Designing a minibinder for a ParA family partition ATPase

How can a small protein grip a surface where hydrophobic side chains sit among charges of both signs, next to a glycine-rich loop? That is the problem posed by this site on the ParA family partition ATPase of Salinibacter ruber. Every structure and binding outcome here is computed, and none is measured.

Target sequence: MPLRAGIISAKGGSGKSTLAVNLARAIQLDGKEVAVVDTDPQRSATEWGTRQPEGYVLPVRHVNDAEGDSLYERLCAASDGVDVAVIDGSAKLDGATGAIVRASHAVLIPVQPTPMDSWGIRSVVKVVKDTGTRAGLVVSRQIVGTNLAGEVADGIEGYDLPIFDARTSQRVAYAESMFEGKTVLDVPGAKKAAREIQDIATELAQLLEAE

Starting binder, 64 residues: MSEEIAKTMINQMREASDDGEAFAKLKEALGALSDEEKREFLEEIGDSDDEDVQIIVRIIRRQL

Structure prediction before any mutation:
């Protein structure tokens, strides 16, 4: 039976598909069979998947135009044949978030150190608490050398969910890897980005395997 | 000078909503530099220990 990890951000597009594909690659490199399940109407992970070089084998499966029970069933079916499915969840909202959370054994909620994410995060947090689904918050795309990430971590403490120790920073390596159909684990010289992703993947695996 | 230009380009990427598109724009901007300008970049910042700068250095070397 596959384990499913939902990556659900408050805002669509920016940075979440990057996190999903990088975490999936880290899990795959740890010896698991992995697929990315792309639920984003913008198809960011799917488009990334079309750019993968020959011999690069991280499957991406797109699930579109579905809500509620239909979306839930499709997410389960898209997870067939792997050990772990990483669901790239666009929190475009509404009916999709509930189905993604329901399908997930653990949910990872990326939080950027910006003032505009609080409303969308609150909505996702409410859904995971109402369902009792395991979830964690991760500070993402922090700017190196600022205290903004620490201030965001303090501000989200009130959600009463685990906050990951590991974080991601804004790094050109993420942009380069996404352009090339790769991950930071496959790009030479991206040591800091790779370490961040591996550390987050370790915490996510602990969340997935918790009983 | 070259370091300032590199950091400006990196900062502009931070505002993009799509990482792949942001990188494509970075490559295009670097490609617009003349070969002489690219060699000046490598001379000034080629030994930087900043990982973001080293990606820029690698792109410039490939374009020459």
């Amino acid at each position: 039976m596959p384990l499913r990890a939902g990556i659900i951000s408050a805002k669509g597009g920016s940075g979440k598909s990057t996190l999903a594909v990088n975490l999936a690659r880290a899990i795959q490199l740890d010896g698991k069979e992995v697929a990315v399940v792309d639920t984003d109407p913008q198809r960011s992970a799917t488009e990334w998947g079309t750019r993968q070089p020959e011999g690069y084998v991280l499957p991406v499966r797109h699930v579109n135009d579905a809500e509620g029970d239909s979306l839930y069933e499709r997410l389960c079916a898209a997870s067939d044949g792997v050990d772990v499915a990483v669901i790239d969840g666009s929190a475009k909202l509404d009916g999709a978030t509930g189905a993604i959370v329901r399908a997930s054994h653990a949910v990872l909620i990326p939080v950027q150190p910006t003032p505009m994410d609080s409303w969308g995060i609150r909505s996702v947090v409410k859904v995971v608490k109402d369902t009792g689904t395991r979830a964690g918050l991760v500070v993402s795309r922090q700017i190196v050398g600022t205290n903004l990430a620490g201030e965001v971590a303090d501000g989200i403490e009130g959600y009463d969910l685990p906050i990951f120790d590991a974080r991601t920073s804004q790094r050109v390596a993420y942009a380069e890897s996404m352009f090339e159909g790769k991950t930071v684990l496959d790009v030479p010289g991206a040591k800091k980005a790779a370490r961040e992703i591996q550390d987050i993947a370790t915490e996510l695996a602990q969340l997935l395997e918790a009983e | 000078m070259s370091e300032e230009i590199a950091k400006t380009m990196i900062n502009q990427m931070r505002e993009a909503s799509d990482d792949g598109e942001a990188f494509a724009k970075l490559k295009e901007a670097l490609g617009a530099l003349s070969d002489e300008e690219k060699r000046e970049f490598l001379e000034e910042i080629g030994d930087s220990d900043d990982e973001d700068v080293q990606i820029i250095v690698r792109i410039i070397r490939r374009q020459l």

Mutations are always in the binder. Each design is made from, and compared with, the best design so far.

Problem: What does Phe23→Tyr/Glu51→Gln do to affinity for the target?

Solution: It lowers predicted affinity sharply. Binder Phe23, in helix 2, lies against target Val172, Ala175, Glu176 and Phe179, while binder Glu51, in helix 4, hydrogen-bonds to the backbone of target Lys192. The variant cannot be placed reliably, so neither the added hydroxyl nor the lost charge can be singled out.

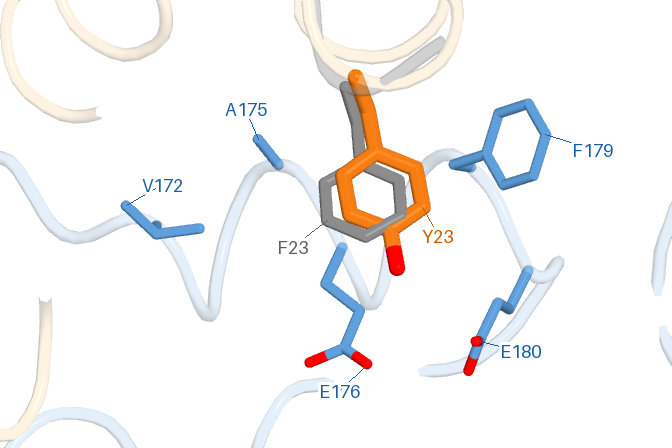
Phe23→Tyr overlaid on the earlier pose, with the old side chain gray, the new one orange, and target residues including Val172 and Phe179 blue. Here and below, any dashes link polar atoms that lie close in one sampled model; only those that persist from model to model count as bonds in the text.

Problem: Should Ser17→His/Ala24→Asp go into the affinity-maturation round?

Solution: No; it is predicted to undermine binding badly. Binder loop residue Ser17 shares a backbone hydrogen bond with target Ser14, and binder Ala24 touches target Phe179. A carboxylate beside that ring may be costly, but there is no dependable model of the new complex.

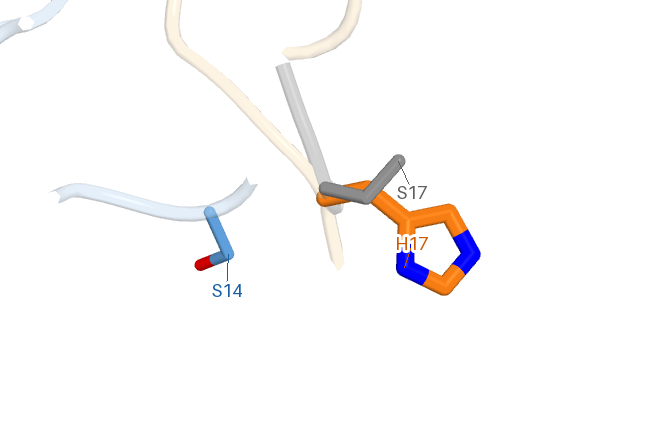
Ser17→His overlaid on the earlier pose, beside target Ser14.

Problem: For binding, is Ser17→Ala/Asp19→Met an upgrade or a downgrade?

Solution: A predicted downgrade. Alanine keeps the backbone bond to target Ser14. Binder Asp19, in helix 2, hydrogen-bonds to target Thr18 and forms a salt bridge with target Arg141, whereas methionine merely rests against them. Losing those polar interactions is the likely cost.

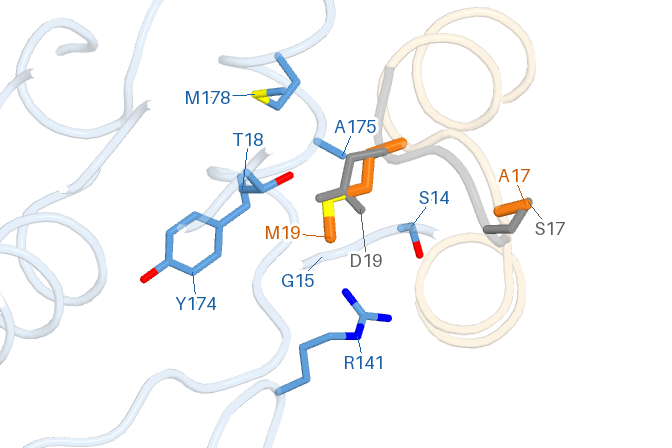
Ser17→Ala/Asp19→Met with target Ser14, Thr18 and Arg141.

Problem: Is Ser17→Tyr/Glu51→Gly likely to be harmful to binding?

Solution: Yes, it is predicted to be very harmful. Glycine removes the side chain that meets target Lys192 and may loosen helix 4. With no trustworthy arrangement of the complex, the tyrosine's own effect is unknown.

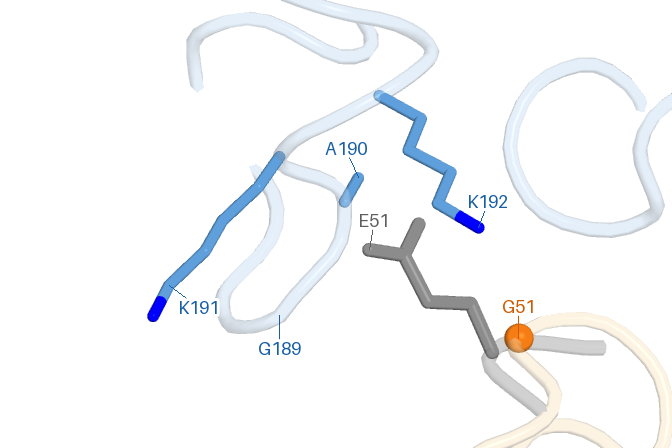
Glu51→Gly overlaid on the earlier pose, near target Lys191 and Lys192.

Problem: Does Asp52→Asn/Val53→Ile leave binding intact?

Solution: Yes, and it improves predicted binding, so both helix 4 mutations are carried forward. Like the aspartate, binder Asn52 sits against target Arg171 and Val172 and hydrogen-bonds to the latter's backbone. Binder position 53 has no consistent target contact before or after. Binder Glu51 gains a salt bridge with target Arg171, so the benefit may be indirect.

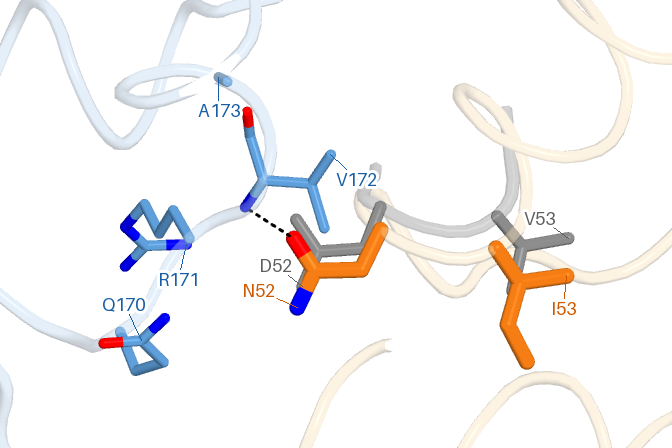
Asp52→Asn/Val53→Ile with target Gln170, Arg171 and Val172.

Problem: What does Arg14→Gln/Arg58→Lys do to affinity?

Solution: It leaves predicted affinity about unchanged, and the pair is not kept. Binder Arg14, in helix 1, now lies against target Ile143 and Gln170; glutamine retains only Gln170. Lysine preserves the salt bridge from helix 4 to target Glu176. Binder Asn11 gains a hydrogen bond to target Gln170, and binder Glu51 settles against target Arg171, perhaps offsetting the loss.

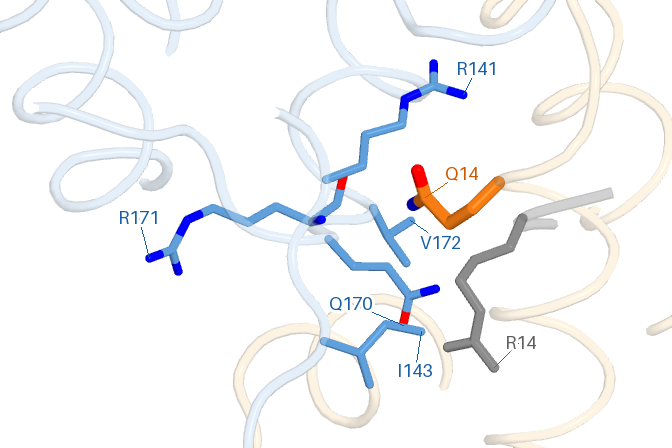
Arg14→Gln with target Ile143 and Gln170.

Problem: Should Glu51→Gly/Arg58→Tyr go into the maturation round?

Solution: No; it seems to undermine modelled binding severely. Neither replacement is charged, so the salt bridges from these positions to target Arg171 and Glu176 cannot form. That may be why the binder finds no convincing placement.

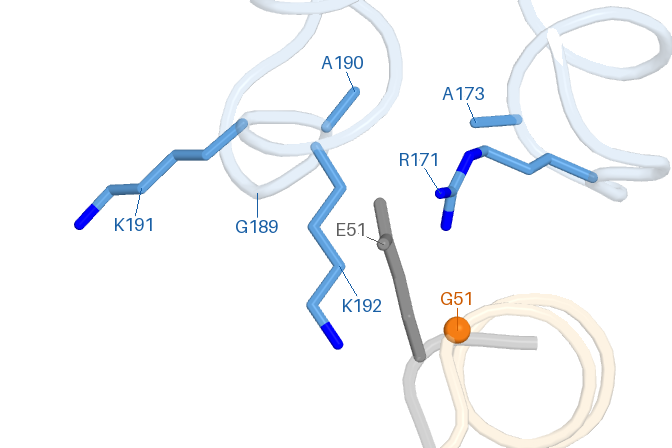
Glu51→Gly overlaid on the earlier pose, near target Arg171 and Lys192.

Problem: Is the Arg14→Lys/Ser17→Leu variant an upgrade or a downgrade?

Solution: A large predicted downgrade. Beforehand, binder Arg14 contacts target Ile143 and Gln170, while binder Ser17 only grazes target Gly13. The variant's position on the target is uncertain, and the old contacts do not explain so large a drop.

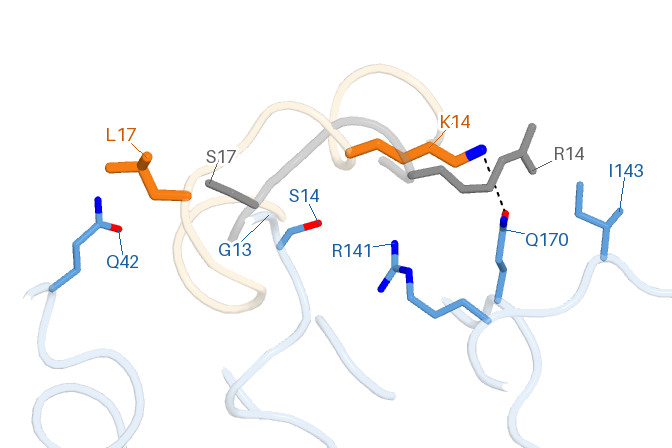
Arg14→Lys/Ser17→Leu with target Gly13, Ile143 and Gln170.

Problem: Is Met13→Gln/Ala16→Gly likely to harm binding?

Solution: Yes, the predicted harm is large. Binder Met13, in helix 1, leans on target Val172, but glutamine makes no lasting contact. Glycine gives up the alanine's faint touch on target Gly13 and Arg141. Binder Arg14 also leaves target Ile143, gaining a hydrogen bond to the target Arg171 backbone but approaching positively charged target Arg141. Lost hydrophobic contact and charge repulsion may both contribute.

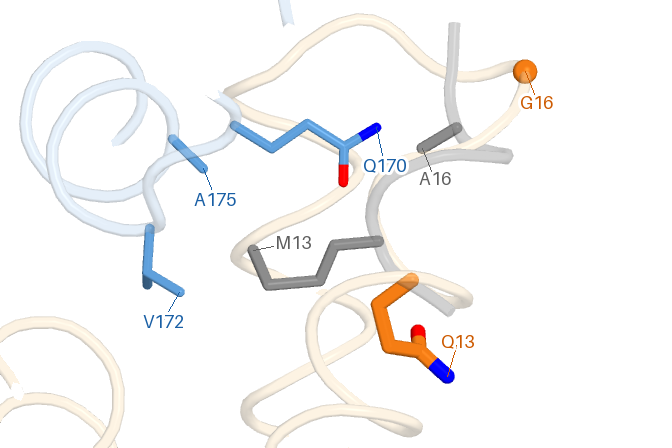
Met13→Gln/Ala16→Gly with target Gln170, Val172 and Ala175.

Problem: Does Arg14→Phe/Ser17→Gly leave binding intact?

Solution: Yes, and predicted binding improves, making this the best design so far. Where arginine met target Ile143 and Gln170, phenylalanine spreads over target Gln170, Arg171 and Val172, and its backbone hydrogen-bonds to target Arg141. The glycine brushes target Gly13, Ser14 and Gly15, and binder Met13 now reaches target Ala175. A neutral ring plausibly suits this arginine-flanked patch, though the mutations are not tested separately.

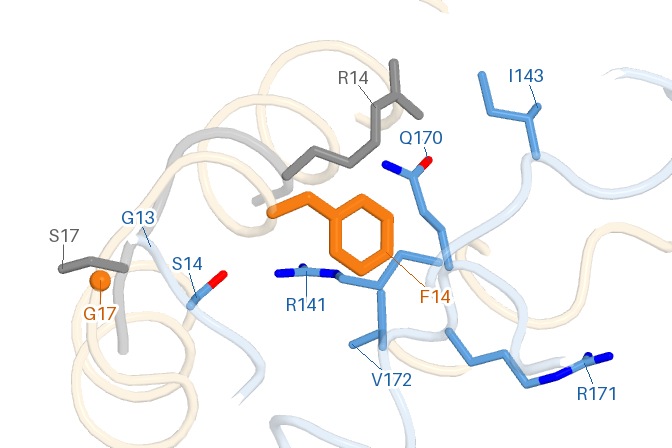
Arg14→Phe/Ser17→Gly with target Gly13, Arg141, Gln170, Arg171 and Val172.

Problem: What does Phe14→Arg/Glu51→Met do to affinity?

Solution: It lowers predicted affinity greatly, leaving no reliable bound structure. The pair removes both the newly added ring and binder Glu51's salt bridges, which now reach target Arg171 and Lys192. Either loss could matter.

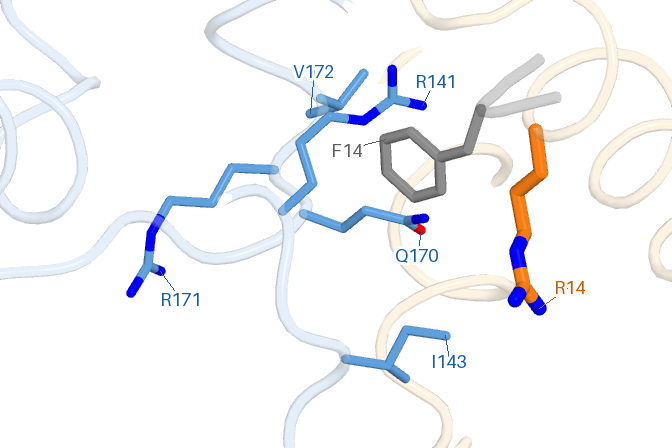
Phe14→Arg with target Arg141, Gln170, Arg171 and Val172.

Problem: Should Glu51→Asp/Ile55→Val go into the maturation round?

Solution: No; it is expected to weaken binding. Both helix 4 side chains become shorter. Aspartate keeps the salt bridge with target Lys192 but loses target Arg171, and valine keeps target Val172 but loses target Ala173. Reach appears to matter even when the chemistry is conserved.

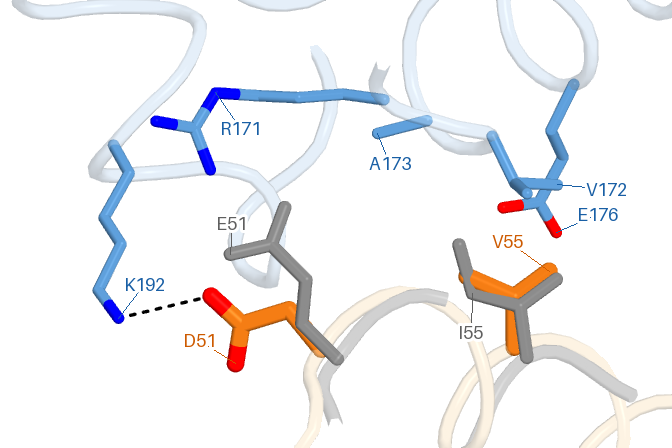
Glu51→Asp/Ile55→Val with target Arg171, Val172, Ala173 and Lys192.

Problem: Is Gly17→Tyr/Ala29→Asp an upgrade or a downgrade?

Solution: A predicted upgrade, and both mutations are kept. Where glycine only skimmed the target's glycine-rich loop, tyrosine nestles against target Gly12, Asp40 and Gln42 and hydrogen-bonds to Asp40. Binder position 29, in helix 2, has no stable target contact either way, so the tyrosine is the likelier contributor, though that is unproven. Its earlier poor showing came in a different background and alongside Glu51→Gly, a reminder that a losing pair can hide a useful residue.

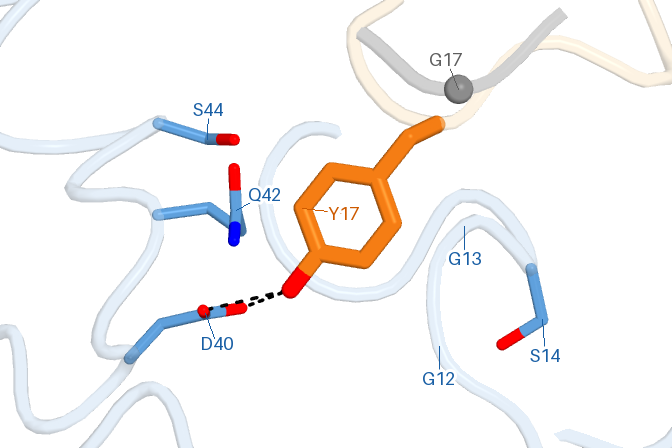
Gly17→Tyr with target Gly12, Asp40 and Gln42.

Problem: Is Asn52→Asp/Gln54→Arg likely to be harmful to binding?

Solution: Yes, it is predicted to be harmful. Binder Asn52 now hydrogen-bonds to the backbones of target Gln170 and Val172. Aspartate keeps only the Val172 bond, presumably because it lacks the amide's hydrogen donor. The arginine just grazes target Gly189, where glutamine had no regular contact. Binder Met13 also loses target Ala175, and binder Tyr17 loses target Gly12 and its bond to target Asp40.

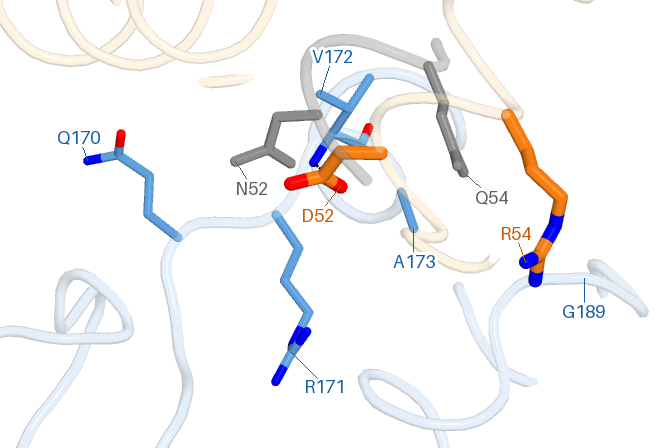
Asn52→Asp/Gln54→Arg with target Gln170, Val172 and Gly189.

Problem: Does Asp18→Tyr/Lys27→Leu leave binding intact?

Solution: No, it greatly impairs predicted binding. Binder loop residue Asp18 hydrogen-bonds to target Ser44, whereas tyrosine lies against target Arg141 and Tyr174. Its binder neighbour Tyr17 loses target Asp40 and Gln42. In helix 2, leucine touches target Phe179 as lysine did, so a disturbed loop is the more plausible cause.

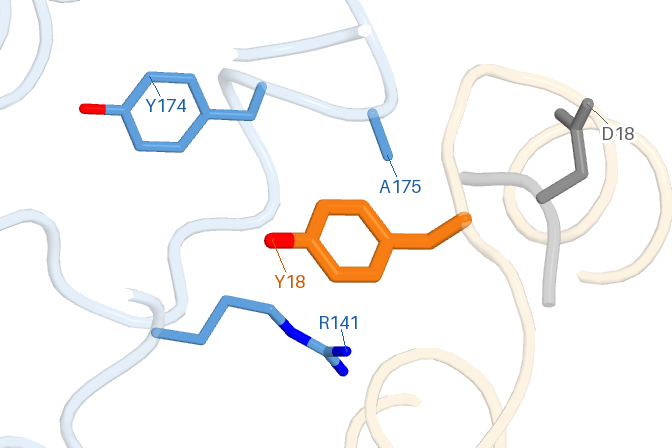
Asp18→Tyr with the old binder overlaid on the new pose, beside target Arg141, Tyr174 and Ala175.

The best design overall carries Arg14→Phe/Ser17→Tyr/Ala29→Asp/Asp52→Asn/Val53→Ile. It is predicted to bind far better than the starting binder, with a confidently modelled interface.

Final sequence: MSEEIAKTMINQMFEAYDDGEAFAKLKEDLGALSDEEKREFLEEIGDSDDENIQIIVRIIRRQL

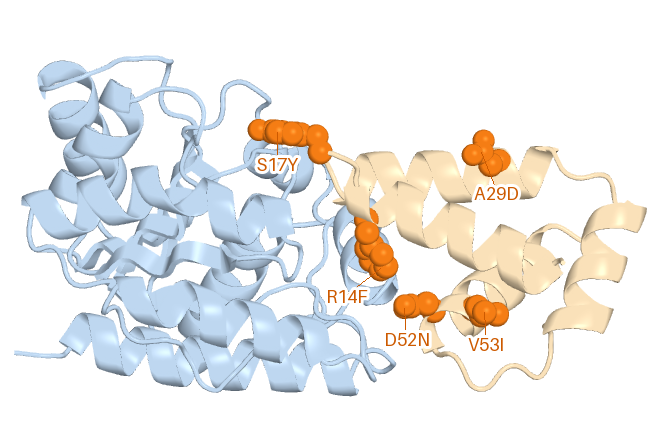
The final complex, with the target pale blue, the binder pale orange, and side chains that differ from the start as orange spheres.

What, then, does this target want? The predictions favor hydrophobic cover around target Val172, supplied by binder Ile10, Met13, Phe14, Phe23 and Ile55, with binder Phe23, Ala24 and Lys27 against target Phe179. Around that patch they favor complementary charges: binder Asp19 for target Arg141, a long acidic side chain at binder position 51 for target Arg171 and Lys192, and arginine or lysine at binder position 58 for target Glu176. They also favor hydrogen bonds from binder Asn52 to the target backbone, binder Tyr17 to target Asp40, and binder Asp18 to target Ser44.

Because the mutations come in pairs, each single-position lesson is an inference. With that caution, the predictions argue against shortening or neutralizing binder Glu51, adding polarity at binder positions 13, 23 or 24, and trading the binder's aspartates at 18 and 19 for larger uncharged side chains.